Side-chain edits to a minibinder against FAM33A

The target was protein FAM33A from commelinids.

Target sequence: MAERHHQAVDEVLKVLGKASRDLAVVQRHLDLEFQRSYPDHANPCKIVARIKKIQEELVSLKELCRELLAEKQDLIDKARTILVGQRSSLQRLLASSGLPPLSESDDIAYTNLNQVILFFFTVSPR

Starting binder: MKKEENEELTEEQKEILDELVEHKESTKENKDYLTEIMYKAAKLSGKSPDKEFSKESIKKKVDKAMEGYVGKELKKVFKVLK

Computed backbone of the complex, before any changes:
Amino acid sequence: MAERHHQAVDEVLKVLGKASRDLAVVQRHLDLEFQRSYPDHANPCKIVARIKKIQEELVSLKELCRELLAEKQDLIDKARTILVGQRSSLQRLLASSGLPPLSESDDIAYTNLNQVILFFFTVSPR
Amino acid sequence: MKKEENEELTEEQKEILDELVEHKESTKENKDYLTEIMYKAAKLSGKSPDKEFSKESIKKKVDKAMEGYVGKELKKVFKVLK
């Protein structure tokens, strides 16, 4: 089952990675211009400072995205644990009652329930 | 279904009833946990917390799915207790 549907977070990580690379290219070009030209420090210095701040924020956002991915995986694992426990409890109840164990058709219903739950971990289409 | 204490439940019937009560309580807790998990998962996945993905709508889907999964088997257990 594709329980690791992290499409929205994966897309954000992609965008942040590209932004970081683009900013590094801009910073390198600004450094070269600063070194070659007579200093007009007001604009280049402000741009460098903004780039550095953006880079720091990108690091913080990457850590937040990693935390969100871990939380998503933890939620998936908790849901699976609940479903496995529910199935086990039902099996015990049937056994104690002298009834036959869950059939293959009951496994299909369990699979459908699991698929409904995993749907909520996917990115919403627009 | 009501059973009075003086109707002499067998030890097997008492055990089944205890398991049924435990299962019912666990199912109620699991429905609540699943509802909260699915609500949080929908928010993490960028889904709007209204209409289809409100807590109430999610609870309704969880209730329906759980009844479809366990309801048939619970009816069989109730027949054994009669």
């Amino acid at each position: 089952m594709a329980e690791r549907h992290h499409q929205a977070v994966d897309e954000v990580l992609k965008v942040l990675g590209k932004a970081s690379r683009d900013l590094a290219v801009v910073q390198r070009h600004l450094d070269l211009e600063f070194q070659r030209s007579y200093p007009d420090h007001a604009n280049p210095c402000k741009i460098v400072a903004r780039i550095k701040k953006i880079q720091e924020e990108l690091v913080s956002l990457k850590e937040l995205c990693r935390e969100l991915l871990a939380e998503k995986q933890d939620l998936i694992d908790k849901a699976r644990t609940i479903l496995v426990g529910q199935r086990s409890s039902l099996q015990r109840l049937l056994a104690s009652s002298g009834l036959p164990p869950l059939s293959e058709s009951d496994d299909i219903a369990y699979t459908n329930l699991n698929q409904v739950i995993l749907f909520f971990f996917t990115v919403s289409p627009r | 279904m009501k059973k009075e204490e003086n109707e002499e439940l067998t030890e097997e019937q008492k055990e089944i009833l205890d398991e049924l009560v435990e299962h019912k309580e666990s199912t109620k807790e699991n429905k609540d946990y699943l509802t909260e998990i699915m609500y949080k998962a929908a928010k993490l996945s960028g889904k709007s917390p209204d209409k289809e993905f409100s807590k109430e709508s999610i609870k309704k889907k969880v209730d329906k799915a759980m009844e479809g999964y366990v309801g048939k088997e619970l009816k069989k257990v109730f027949k054994v207790l009669k």

All structures and binding effects here were computed rather than measured, so however plausible, they remain predictions.

Round 1 was H23F, in the binder's first helix. H23 had hydrogen-bonded to target S89 and rested against S89, L90 and L93. Predicted affinity increased, and this became the parent, the design on which further edits were made. F23 kept those neighbors without the hydrogen bond, suggesting that a nonpolar ring beside the leucines was worth more than the polar link.

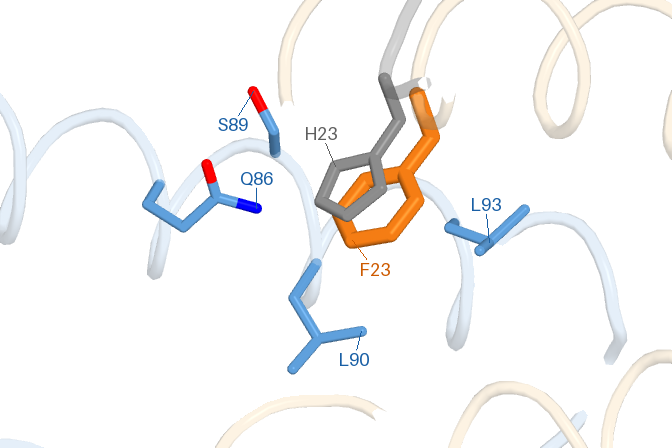
H23F with target Q86, S89, L90 and L93, showing the old side chain in gray, the new in orange and target residues in blue. Throughout, dashed lines are the polar contacts of just the one model drawn; the text goes by what most predictions agree on, which may be fewer bonds.

Round 2 tried L38 and F69 together, as M38L+Y69F. M38, in helix 1, had touched target I117 and F120, while Y69, in helix 2, met target Q86, A109 and Y110. The calculation favored the pair, and both were kept. L38 additionally reached target F121, and F69 settled among target R87, L90, A109, Y110 and L113. A closer hydrophobic fit probably helped, though neither edit was tested alone.

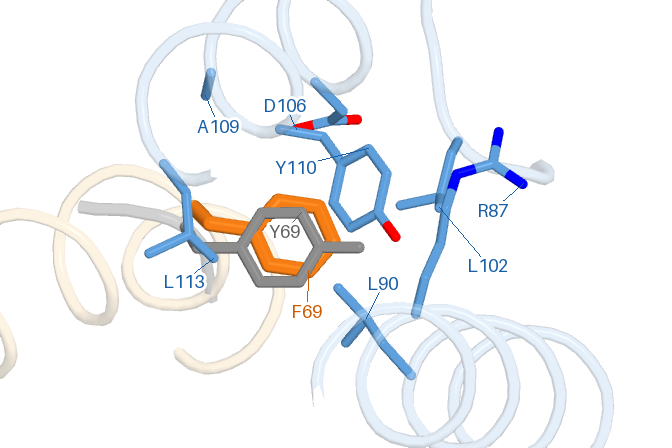
Y69F among target R87, L90, A109, Y110 and L113.

Round 3, L20E+F69Y, replaced a helix 1 leucine lying against target L93 and restored the hydroxyl on the ring beside target L90, Y110 and L113. Predicted affinity decreased sharply. E20 hardly reached L93, and Y69 hydrogen-bonded to target R87 but left Y110 and L113. Both edits put polar groups near greasy surface, a likely cost that the new bond did not repay.

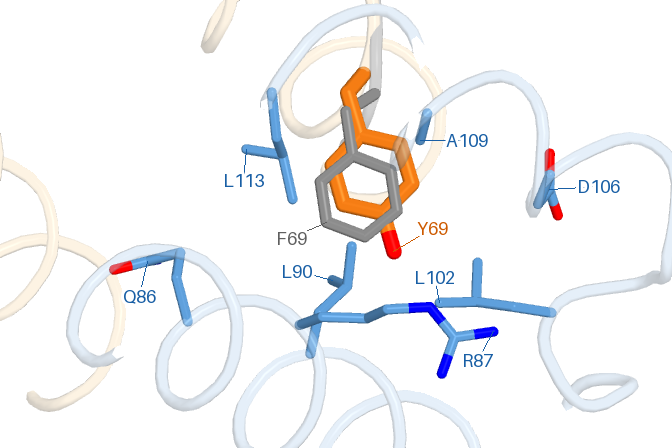
F69Y with target R87, L90, L102, A109 and L113.

Round 4 was L20F+L34V. L20 had touched target L93, and L34, further along helix 1, had spanned target A79, I82 and I117. The calculation strongly disfavored this. F20 still met L93, but V34 kept only I82. Valine may have been too short to bridge the two target helices, although the bulkier F20 could also have hurt.

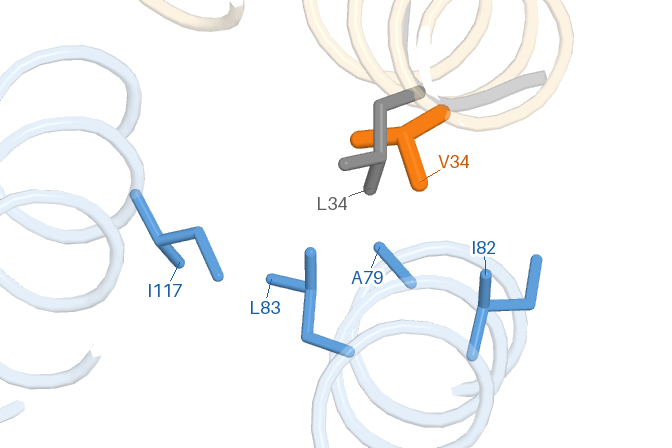
L34V facing target A79, I82, L83 and I117.

Round 5 made K40E+S45D near the end of helix 1, where K40 leaned on target L75 and S45 hydrogen-bonded to the backbone of target F120. Predicted affinity was essentially unchanged, so the parent stayed. E40 still touched L75, and D45 formed a salt bridge with target K72, perhaps an even trade of one polar interaction for another.

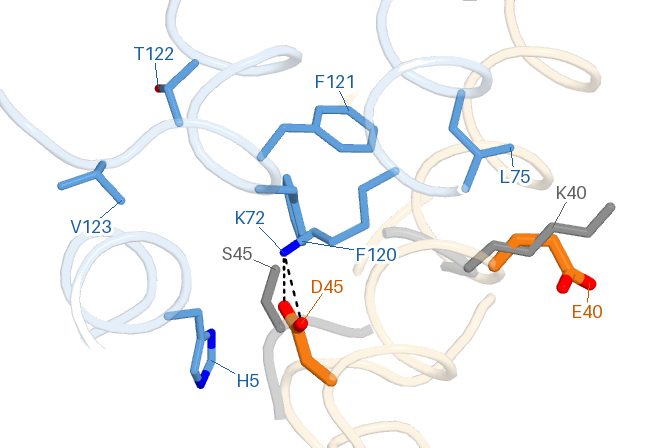
K40E+S45D near target K72, L75 and F120.

Round 6 was K47R, in the loop between the binder's helices, where the lysine only grazed target F119, F120, T122 and V123. The calculation had no real preference, and the edit was not kept. R47 lay against target S124. Exchanging long, positive side chains at this loose edge apparently mattered little.

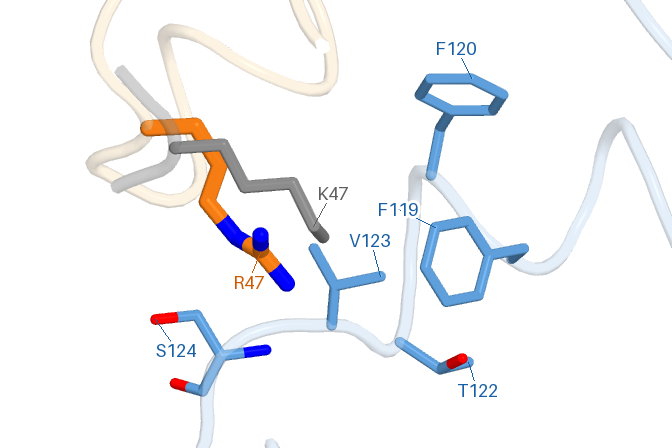
K47R beside target F119, F120, T122, V123 and S124.

Round 7 tried K40W at the lysine resting on target L75. Predicted affinity decreased. Despite its size, W40 made only glancing contact with L75. The flexible stems of lysine and glutamate could both lie along that leucine, whereas the rigid indole presumably could not.

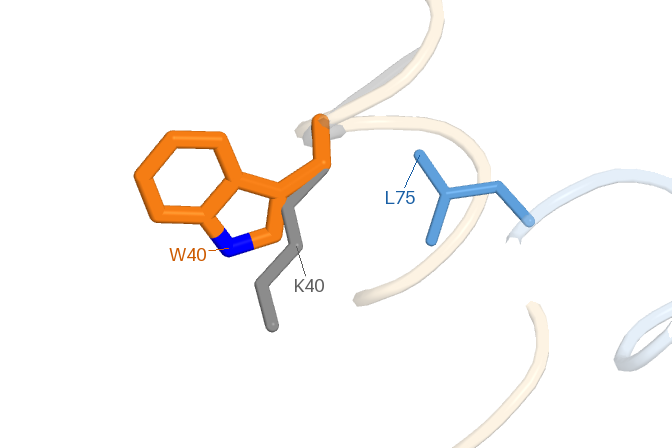
K40W next to target L75.

Round 8 combined I37P+M66V+E73D. I37 had covered target L75, K78 and A79. In helix 2, M66 had met target Q86 and L113, and E73 target L90, L94 and the similarly charged D106. The calculation heavily disfavored the set and gave no reliable bound structure, so new contacts could not be read. Proline, which disrupts helical hydrogen bonding, was a reasonable but unproven suspect.

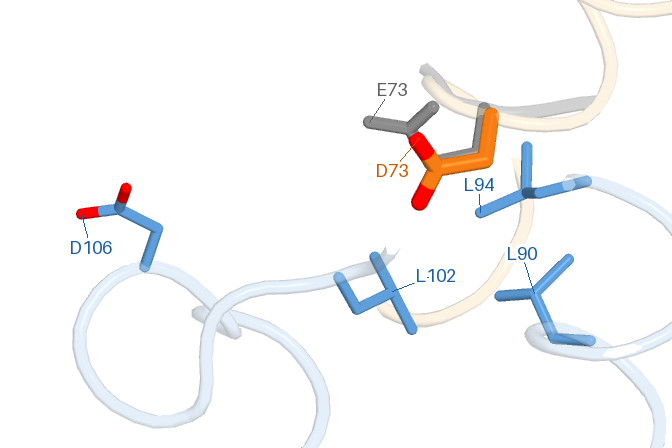
E73D with target L90, L94, L102 and D106.

Round 9 was E19A+T27V+L38V, all in helix 1. E19 and T27 had hydrogen-bonded to target S96 and Q86 respectively, and L38 had touched target I117, F120 and F121. Predicted affinity held about level, and the parent was retained. Both bonds vanished and V38 lost F121, but binder S26 bonded to Q86 and binder V62 reached I117, which may have compensated.

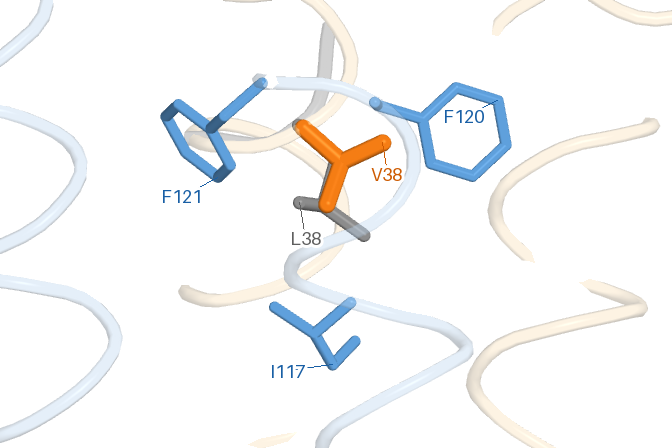
L38V against target I117, F120 and F121.

Round 10 tried S26V+L34F+L44A along helix 1. S26 had skimmed target Q86, L34 had bridged target A79, I82 and I117, and L44 had lain across target E71 and K72. A large decrease in predicted affinity followed. V26 remained marginal, F34 held only A79, and A44 merely brushed target L68. A poorly fitting ring at 34, lost surface at 44, or both could explain it.

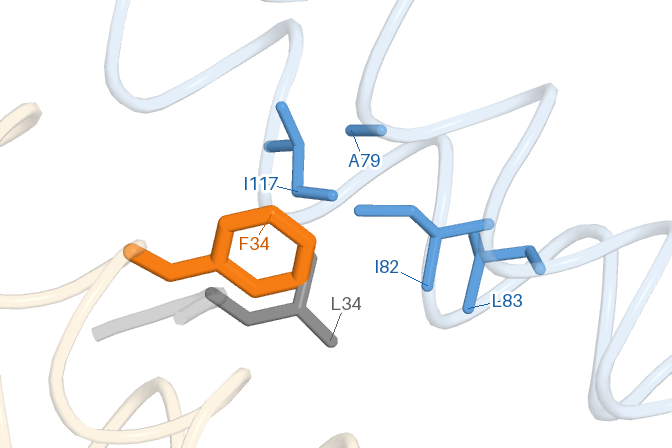
L34F with target A79, I82, L83 and I117.

Round 11, E19R, reversed the charge of the residue that hydrogen-bonded to target S96. It was neither favored nor disfavored by the calculation and was set aside. R19 lost the bond and scarcely met target L93 and S96. As in round 9, that bond looked dispensable.

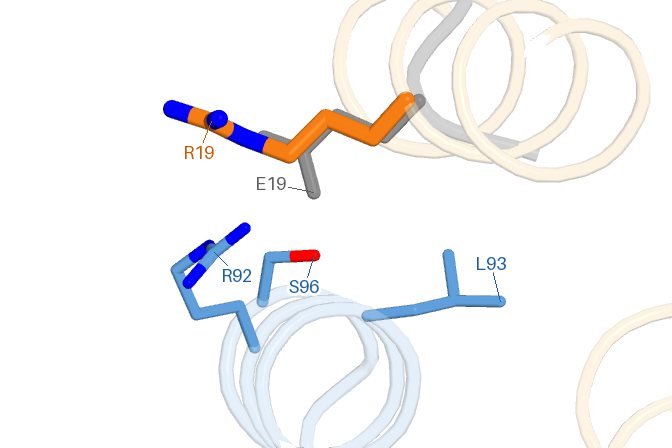
E19R near target R92, L93 and S96.

Round 12 was T27Y+L44D, changing the threonine bonded to target Q86 and the leucine over target E71 and K72. Predicted affinity decreased greatly. Y27 touched Q86 without a hydrogen bond, D44 sat near the negative E71, and binder L34 lost target I117. Charge repulsion and a shift to accommodate tyrosine were both possible causes.

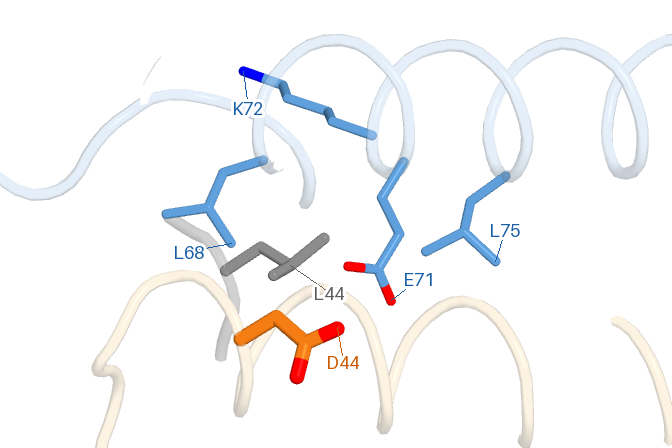
L44D beside target L68, E71, K72 and L75.

Round 13 made L20A+K40M, at residues touching target L93 and L75 respectively. The pair was strongly disfavored by the calculation. Both new residues kept those partners, so the local contacts did not explain the result. Elsewhere, binder L34, A65 and M66 lost target I117, V116 and Q86 respectively, hinting that the binder sat differently.

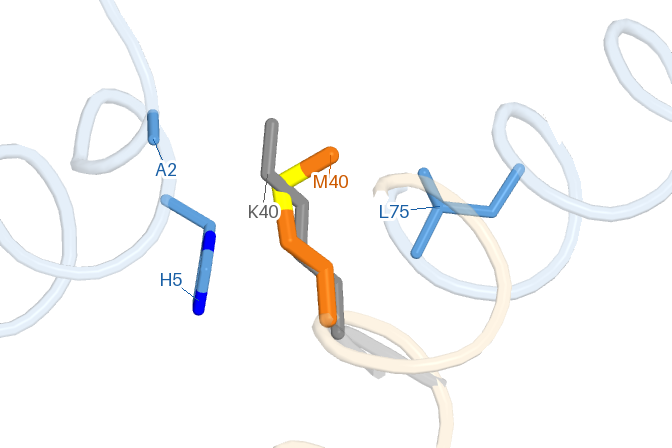
K40M with target A2, H5 and L75.

Round 14 tested F23I, where the ring contacted target Q86, S89, L90 and L93. The result was a decrease in predicted affinity. I23 retained just S89 and L93. Since phenylalanine outdid both histidine and isoleucine, this site seemed to reward a side chain that was broad as well as nonpolar.

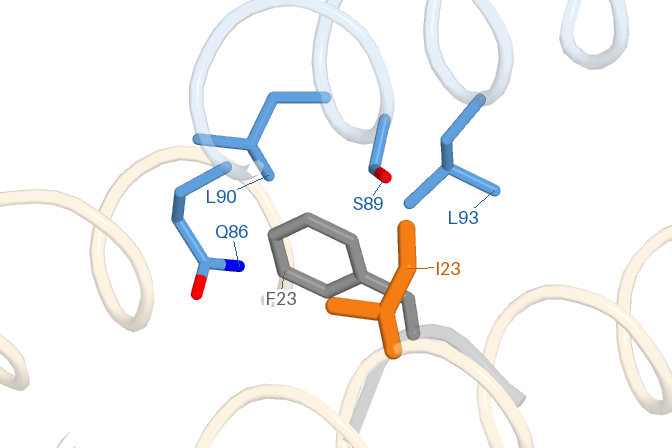
F23I facing target Q86, S89, L90 and L93.

Round 15 was L38W+F69G. L38 had nestled against target I117, F120 and F121, and F69 against target R87, L90, A109, Y110 and L113. Predicted affinity decreased steeply. W38 met target V116 and F119 instead, while G69 only grazed target I108. Probably one site was overfilled and the other emptied, and glycine may also have loosened helix 2.

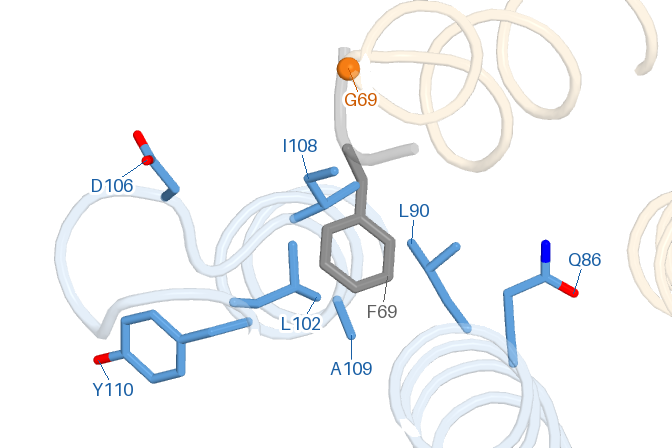
F69G with target L90, I108, A109 and Y110.

Round 16 combined E19N+L34V+M66F. E19 had bonded to target S96, L34 had met target A79, I82 and I117, and M66 target Q86 and L113. The calculation disfavored this by a wide margin. N19 preserved the bond and F66 touched target L83 and L113, but V34 again held only I82. The repeat strengthened the case for leucine's reach without isolating it.

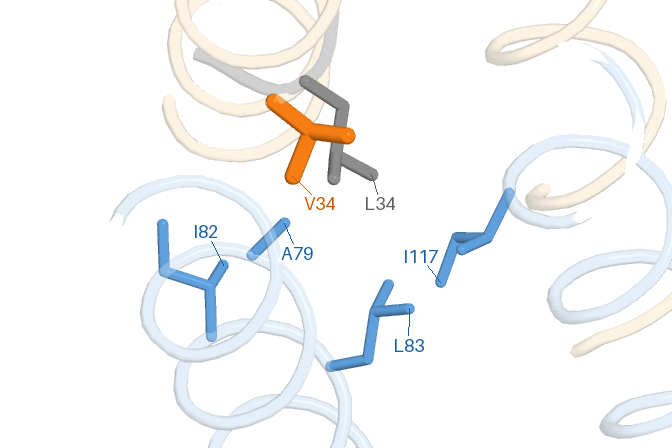
L34V beside target A79, I82, L83 and I117.

Round 17 tried K61L+V77F in helix 2, where K61 had faint contact with target F120 and V77 sat against target L93. Predicted affinity showed a large decrease. L61 hardly engaged target V116, and F77 met target S97 and L99 instead of L93. Binder L20 also lost L93, and binder L34 lost target I82 and I117, as though the larger ring had levered the binder out of place.

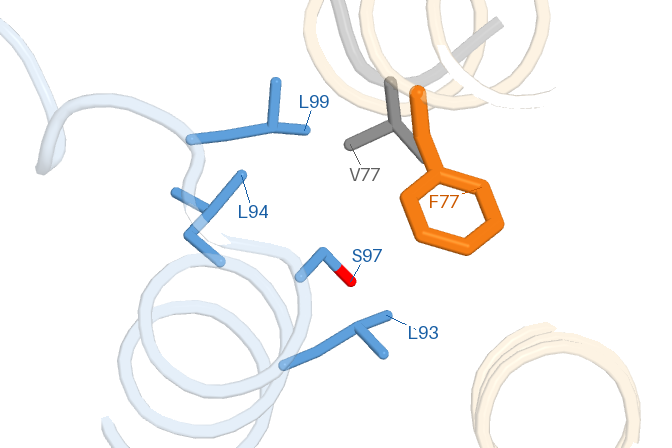
V77F among target L93, L94, S97 and L99.

Round 18 was A41Q+K47R+E73S. A41, in helix 1, had touched target F120 and F121, K47 had skirted the stretch around target T122, and E73 had met target L90, L94 and D106. Predicted affinity increased, and all three edits were kept. Q41 held F121, R47 lay against target R126 despite their shared charge, and S73 kept L90. Removing a negative charge beside D106 plausibly helped. K47R alone had been neutral, but the contributions here could not be separated.

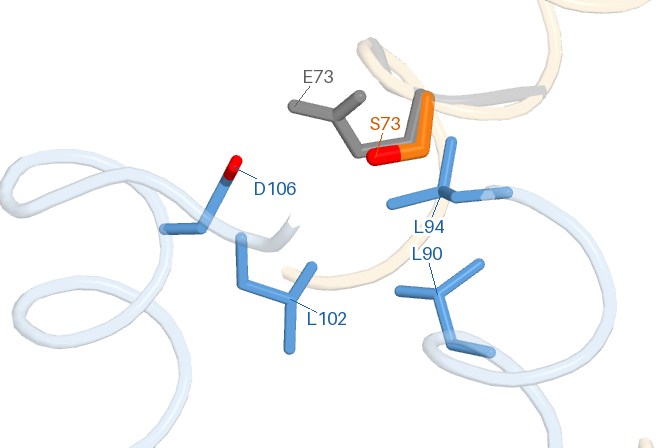
E73S near target L90, L94, L102 and D106.

The best design overall carried H23F+M38L+A41Q+K47R+Y69F+E73S. It had a confidently modelled interface and was strongly favored by the calculation over the starting binder.

Final binder: MKKEENEELTEEQKEILDELVEFKESTKENKDYLTEILYKQAKLSGRSPDKEFSKESIKKKVDKAMEGFVGKSLKKVFKVLK

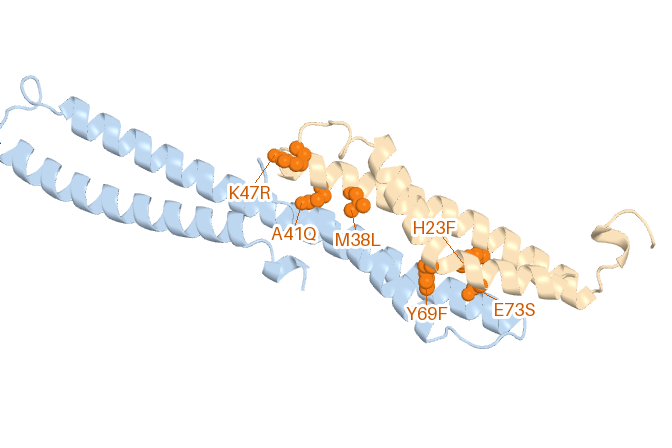
The final complex, with the target in pale blue, the binder in pale orange and side chains changed from the start as orange spheres.

For this target, the predictions favored a fitted hydrophobic face across both binder helices. The clearest preference was phenylalanine at binder position 23, against target L90 and L93. Combined edits also supported binder F69 between target L90, Y110 and L113, binder L38 against target I117, F120 and F121, and binder L34 bridging target A79, I82 and I117. Binder L20 and V77 appeared suitably sized for target L93.

At the edges, the predictions tolerated varied residues at binder position 19, lysine or glutamate at 40, and lysine or arginine at 47. They favored a small, neutral serine at 73, in company with binder Q41 and R47. They argued directly against isoleucine at 23 and tryptophan at 40. With less certainty, because the edits came in groups, they also argued against resizing binder positions 20, 34 or 77, placing tryptophan at 38, putting an acid beside target E71, and introducing proline or glycine into the contacting helices.